Client: The target is Immunity protein 8, from Gammaproteobacteria. Its site is a stretch of strands and loops carrying several acidic side chains.

Target sequence: MNIELLGISSDQLEPSDSGYPEDFENFDVLIELDLCFENHQADSVFFEFYVASPNAVSCRPINCFSPPTLVIEEFDWNVIKNRVAKLLVHANGSNSWTDVATKLSGQIRPVNLSCFPW

Starting minibinder, 75 residues: SALAKREKWLSLFVKIKGGYGKMLVDRGKMAEAEFEAISEAAYDALEAAVDGGASEATLREMLHIYRRRLVRVLR

Predicted structure:
């Protein structure tokens, strides 16, 4: 089944789906993806990843595992959405959310796995 | 038709509430009274938007916001 993007947003931005950080060259923003299998809009699952500038990433704690992060020089919704669209193609043909999470592991991660409709 | 659109969007909401929201309550992530209050407010807002002629894109976004609010409680 193909993956459909129902929504993309960040609580750190205003508006959450179209806002920009105060400094578009220095940011570290959590992005949430509302995903469903094609024609299953009521049965969506949320995924997340960070979008960060190189300087923001360099300020993260050392000796820690990094969360999934897209590194870009300037915050740009078009760049982010394009990269997400390309990524989601790699999950096409999946038959479960476990398969999707596995295929996209390291790039994005499920929000709160205990609530995943496996 | 306007009636078909209304039925489509309100029925999608009911499915989301019954699936995601039941999971939240059954797993003890949200009190049932809080879940019902949140869901009633969201349903009323969606119904008003549909009856007011909101675009399909607007209605899709409203459902996304409702789902996102439920997911945040799971965190």

How do they meet?

Consultant: Binder helix 3 lies across the target's Glu32, Asp34 and Phe46, while helix 1 rests against the target loop holding Gln41 and Ala42. All structures and binding effects here are computed predictions, not laboratory measurements.

Client: What about K29H with R68L? Binder loop residue Lys29 grazes the target's Ser114. Arg68, in helix 3, makes salt bridges to target Asp11 and Glu32, hydrogen-bonds to Ser9 and Ser16, and touches Phe46.

Consultant: This mutant is predicted to bind worse, so the start remains the parent, the design that further mutations build on. No reliable pose emerges. Leucine cannot make arginine's polar contacts, a likely cost, though K29H may contribute.

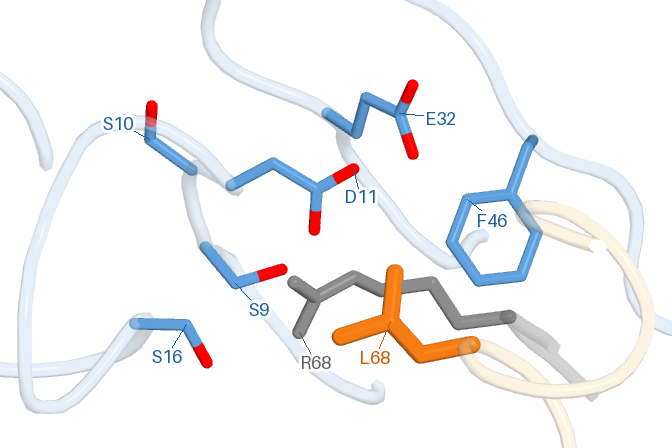
R68L near target Asp11, Glu32 and Phe46, with the old side chain gray, the new one orange and target residues blue. These views use one predicted model apiece and draw its polar contacts as dashes; the text follows the consensus of the predictions, so the two can differ.

Client: And R27M, R67Q and R72Y? Binder loop residue Arg27 brushes target residues Ser114 to Phe116. In helix 3, Arg67 pairs with target Asp34, hydrogen-bonds to Ser44 and touches Phe46, while binder Arg72 pairs with target Asp11.

Consultant: Predicted affinity is lower, and the parent stays. The mutant's placement is uncertain, but removing positive charges that face aspartates plausibly hurts.

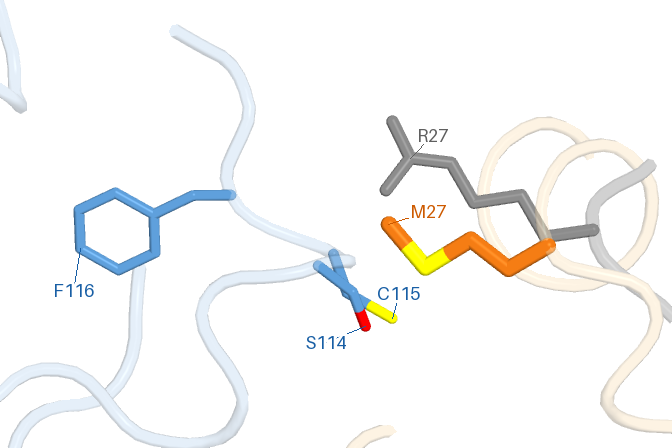
R27M overlaid on the parent's pose, beside target Ser114, Cys115 and Phe116.

Client: How about R60I with R67V? In helix 3, Arg60 forms a salt bridge with target Glu4 and touches Leu6, and binder Arg67 holds target Asp34 and Ser44.

Consultant: It scores below the parent and is dropped. There is no dependable pose to inspect. Neither hydrocarbon side chain can pair with an acid, which may be the cause.

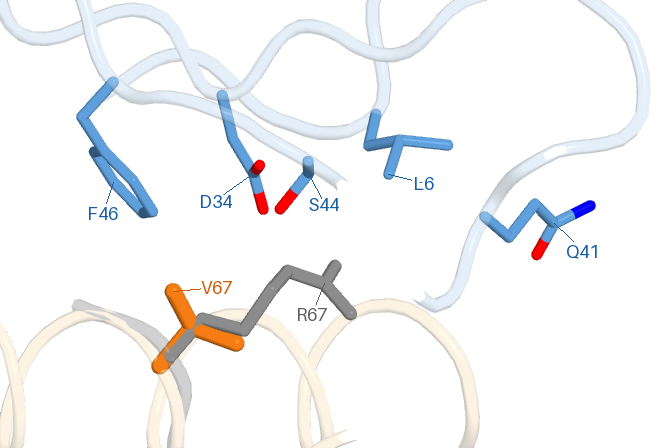
R67V overlaid on the parent's pose, near target Asp34, Ser44 and Phe46.

Client: What do G19N and E61K do? Gly19, in helix 1, has no lasting contact, and Glu61, in helix 3, sits near target Asp17.

Consultant: They are predicted to boost binding greatly, and this mutant becomes the parent. Binder Asn19 hydrogen-bonds to target Asp43 and the Ala42 backbone, and rests against Trp118. Binder Lys61 replaces a like-charge approach to target Asp17 with a salt bridge. Both look helpful, though their shares cannot be separated.

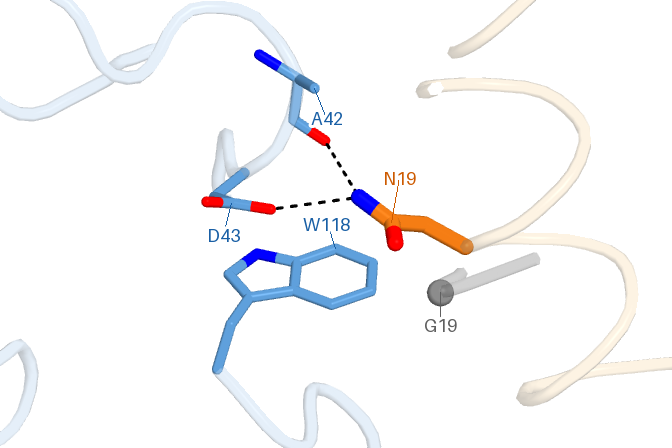
G19N with target Ala42, Asp43 and Trp118.

Client: And L12Q with N19L? In helix 1, Leu12 lies against target Gln41 and Ala42, and Asn19 makes those hydrogen bonds.

Consultant: That is a far poorer predicted binder, so neither is kept. Its pose is unresolved. Leucine cannot supply asparagine's hydrogen bonds, and glutamine may pack less well at position 12.

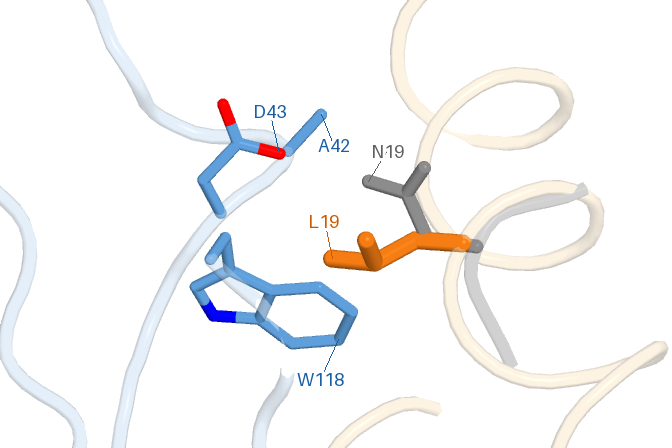
N19L overlaid on the parent's pose, near target Ala42, Asp43 and Trp118.

Client: What about K61Y with V71E? Binder Lys61 pairs with target Asp17, and Val71, in helix 3, touches target Phe46 and Phe116.

Consultant: The mutant scores far below the parent, which stays. It has no trustworthy placement, but it probably loses a salt bridge while pushing a carboxylate against aromatic rings in an already acidic site.

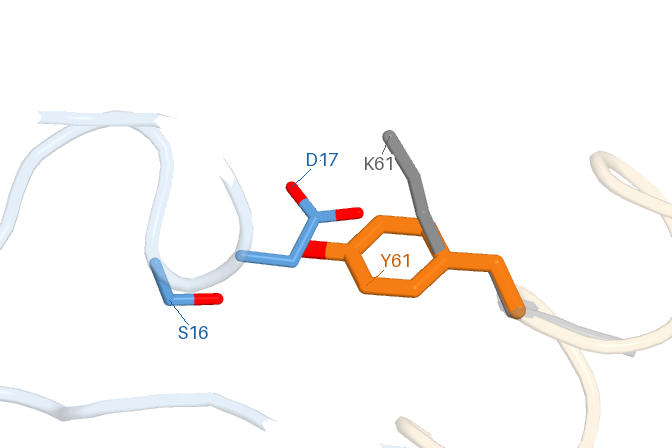
K61Y overlaid on the parent's pose, beside target Ser16 and Asp17.

Client: And H64Y with R75Y? His64, in helix 3, hydrogen-bonds to target Ser9 and Asp34 and lies against Gly7 and Phe46. The binder's terminal Arg75 pairs with target Glu32 and Glu48 and touches Val111.

Consultant: Predicted affinity is much lower, and both are discarded. With no reliable pose, I can only infer that tyrosine is too large for histidine's niche, or that the terminal charge matters.

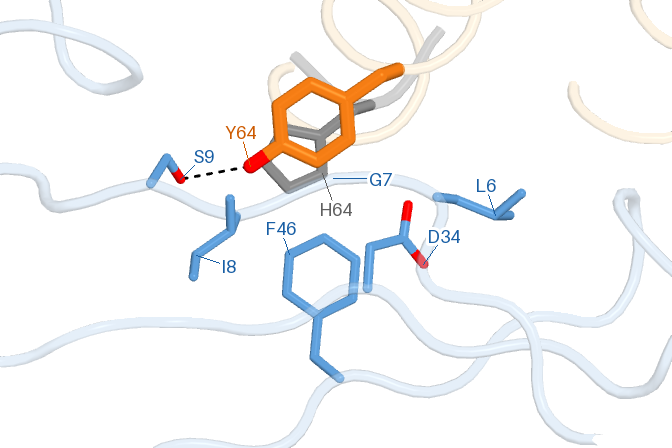
H64Y among target Gly7, Ser9, Asp34 and Phe46.

Client: How do L12V and I16L fare? Both original helix 1 residues touch target Ala42, and Leu12 also reaches target Gln41.

Consultant: They are predicted to diminish binding sharply, so the parent holds. The new side chains keep the same partners. Elsewhere, binder Met23 and Val71 lose target Phe116, while binder Lys15 gains a salt bridge to target Asp43. The binder may sit differently, but the contacts do not explain so large a drop.

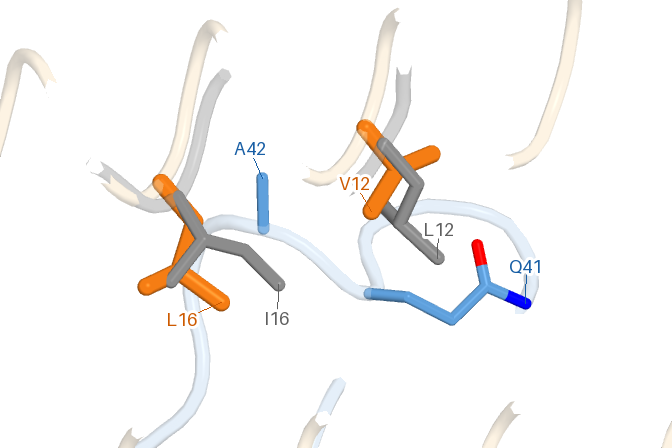
L12V and I16L against target Gln41 and Ala42.

Client: What about M23L with L74A? Met23, in helix 1, lies along target Phe116, Pro117 and Trp118. Leu74, in helix 3, touches target Cys115 and makes a backbone hydrogen bond to Asn112.

Consultant: This mutant is predicted to bind far worse and is set aside. Binder Leu23 reaches only target Pro117, and binder Ala74 retains just the backbone bond. Thinner packing against the target's tail is the likely cost, despite some new contacts nearby.

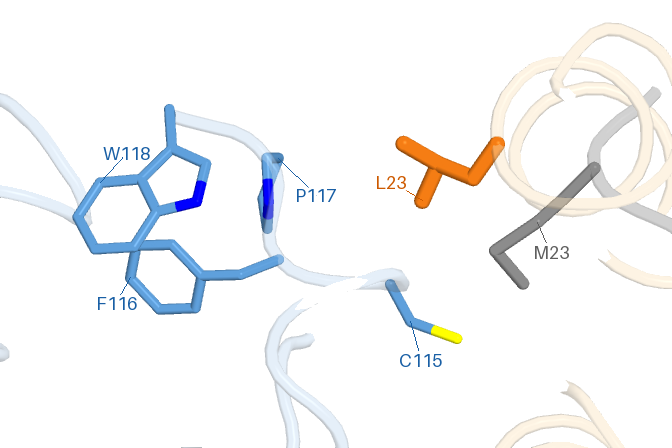
M23L beside target Phe116, Pro117 and Trp118.

Client: And M23Q, R60M and R72W? Binder Met23 covers that tail, Arg60 now touches only target Leu6, and Arg72 pairs with target Asp11.

Consultant: Predicted affinity is far lower, leaving the parent in place. On the binder, Gln23 has no stable partner, Met60 touches target Leu6 and Gln41, and Trp72 merely skims target Asp11, Leu30 and Glu32. Lost tail packing and the lost salt bridge are both plausible causes.

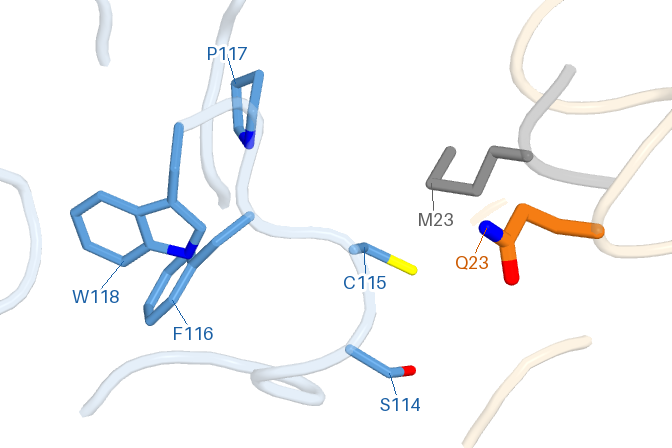
M23Q near target Cys115, Phe116, Pro117 and Trp118.

Client: What happens with K8R, E40R and R67K? Lys8 in helix 1 and Glu40 in helix 2 make no lasting contact. Binder Arg67 engages target Asp34, Ser44 and Phe46.

Consultant: The mutant scores about level with the parent and is not adopted. Binder Arg8 and Arg40 find no regular partner, while Lys67 keeps the salt bridge, hydrogen bond and aromatic contact. Lysine appears to be an adequate substitute here.

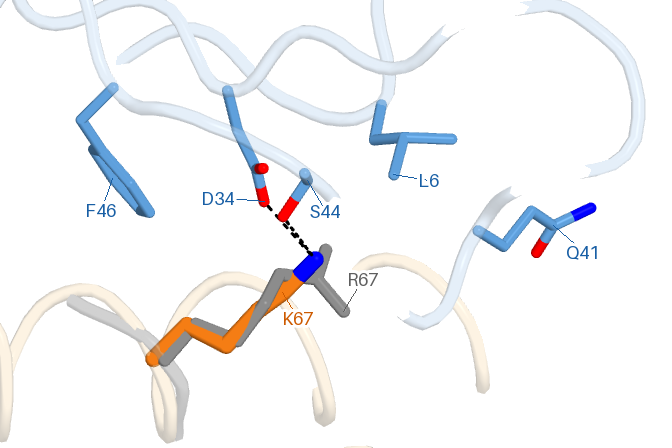
R67K with target Asp34, Ser44 and Phe46.

Client: And R67K alongside R60Q and I65E? Binder Arg67 has those same partners, Arg60 touches target Leu6, and Ile65, also in helix 3, has no consistent contact.

Consultant: This is a better predicted binder and becomes the parent. Binder Gln60 keeps target Leu6 and hydrogen-bonds to Gln41, while binder Glu65 hydrogen-bonds to target Ser16. Binder Lys67 behaves as before, and Arg68 gains a salt bridge to target Glu32. Since R67K appeared in a neutral mutant, the added polar contacts are the likelier explanation.

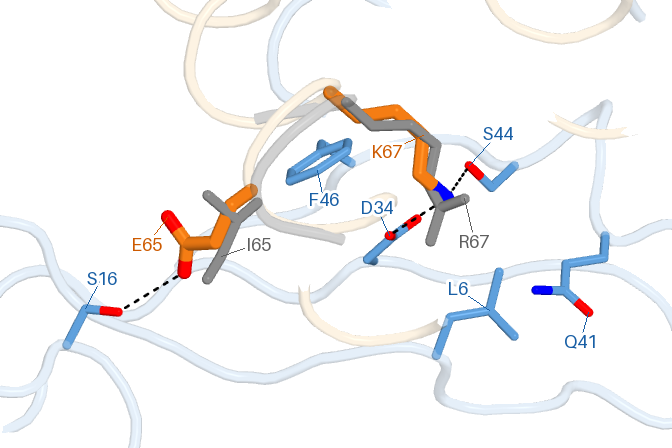
R67K and I65E near target Ser16, Asp34, Ser44 and Phe46.

Client: What about G21R with R27Q? Gly21, in helix 1, has no regular partner. Binder Arg27 now touches target Cys115 and hydrogen-bonds to the backbone there and at Ser114.

Consultant: Predicted affinity is higher, so both carry forward into a new parent. Neither new side chain contacts the target consistently, and the gain has no clear explanation in the contacts. Replacing glycine might stabilize the helix, but that is conjecture.

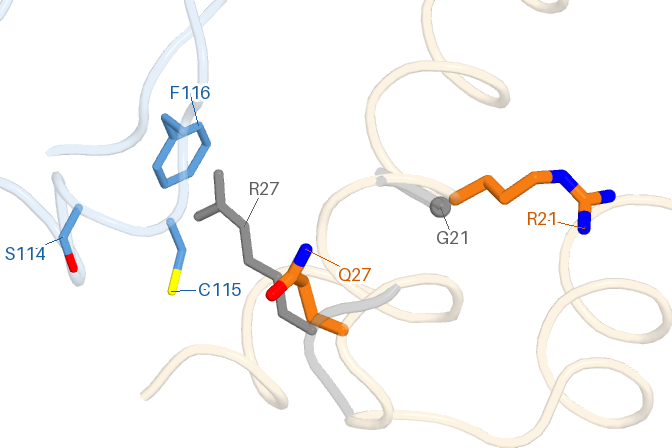
R27Q and G21R with target Ser114, Cys115 and Phe116.

Client: And Y20A with R68K? Tyr20, in helix 1, brushes target Phe46 and Phe116. Binder Arg68 engages target Ser9, Asp11, Ser16, Glu32 and Phe46.

Consultant: It scores far below the parent and is dropped. Binder Ala20 has no lasting contact. Binder Lys68 keeps its bonds to target Ser9 and Asp11 but loses the Ser16 hydrogen bond and Glu32 salt bridge. Arginine's broad head probably spans more partners, although losing tyrosine may also count.

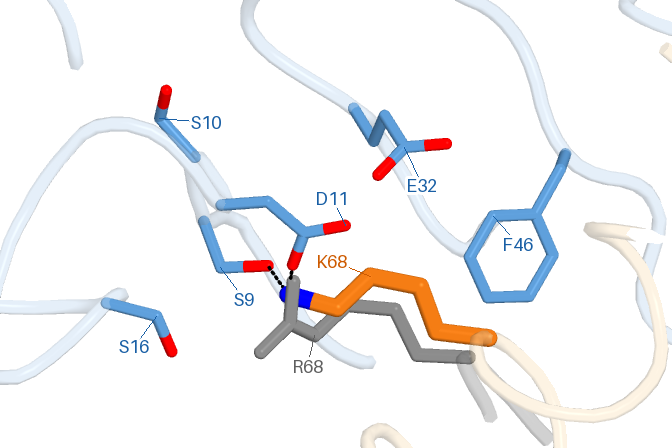
R68K among target Ser9, Asp11, Ser16 and Glu32.

Client: How about L12W with Q60W? Binder Leu12 touches target Gln41 and Ala42, and binder Gln60 rests on target Leu6.

Consultant: The pair is predicted to diminish binding greatly, so the parent stays. Binder Trp12 keeps target Gln41 but loses Ala42, while binder Trp60 touches target Leu6 and Gln41. Such large rings may crowd that loop.

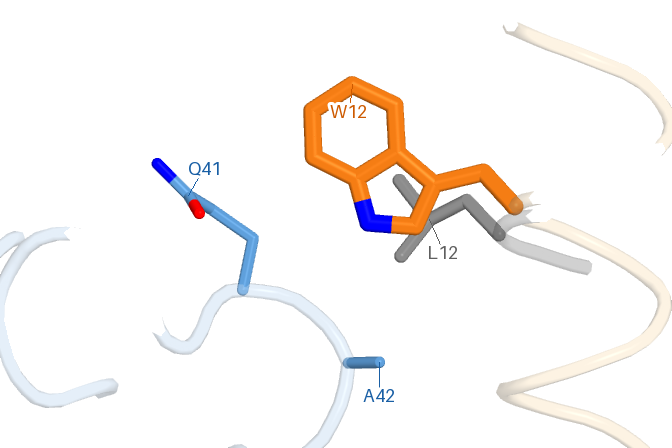
L12W beside target Gln41 and Ala42.

Client: And V71A with R72L? Binder Val71 sits on target Phe46, and binder Arg72 pairs with target Asp11.

Consultant: The mutant is predicted to bind worse and is not kept. Binder Ala71 still touches target Phe46, but binder Leu72 only grazes target Asp11 and Glu32. The missing salt bridge fits the other replacements at position 72, though none isolates it.

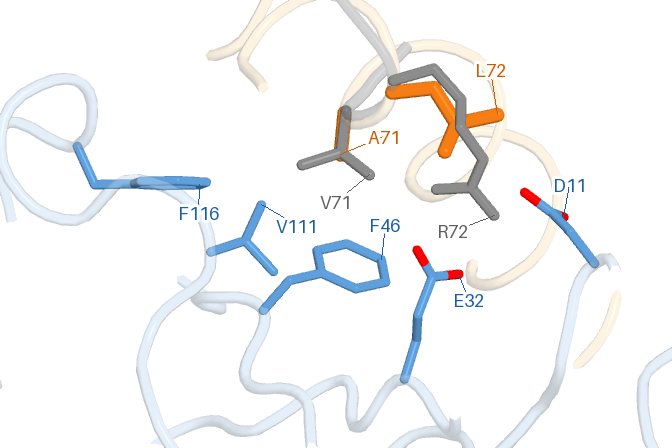
V71A and R72L near target Asp11, Glu32 and Phe46.

Client: Which design ranks highest overall?

Consultant: The one carrying G19N, G21R, R27Q, R60Q, E61K, I65E and R67K. It is predicted to bind far better than the start, with a confidently modelled interface.

Its sequence: SALAKREKWLSLFVKIKGNYRKMLVDQGKMAEAEFEAISEAAYDALEAAVDGGASEATLQKMLHEYKRRLVRVLR

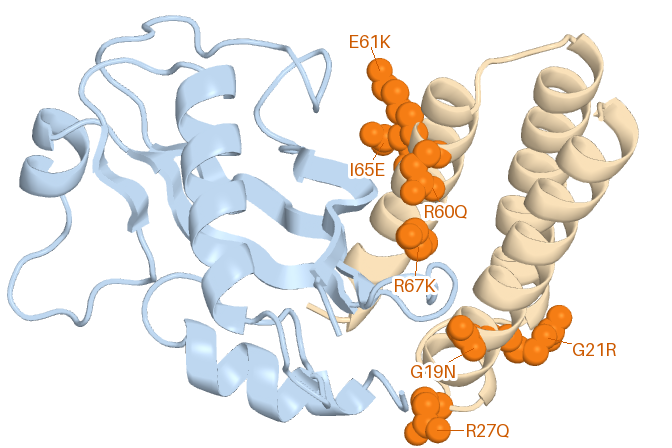
The whole final complex, with the target pale blue, the binder pale orange and side chains that differ from the start as orange spheres.

Client: So what does this target want from a binder?

Consultant: The predictions favor positive charge along helix 3 and the binder's end: Lys61 for target Asp17, lysine or arginine at 67 for target Asp34, and arginines at 68, 72 and 75 for target Asp11, Glu32 and Glu48. They also favor hydrogen bonding from binder Asn19 to target Ala42 and Asp43, from binder His64 to target Ser9 and Asp34, and possibly from binder Glu65 to target Ser16.

For packing, they favor binder Leu12 and Ile16 against target Ala42, binder Val71 on target Phe46, and binder Met23 and Leu74 along the target's tail, with glutamine sufficing at binder position 60. Because the mutations come in groups, each preference is an inference. The patterns to avoid are stripping the charges that face the central acids, placing bulky rings at 12, 60 or 64, and trimming, reshaping or adding polarity to the hydrophobic contacts.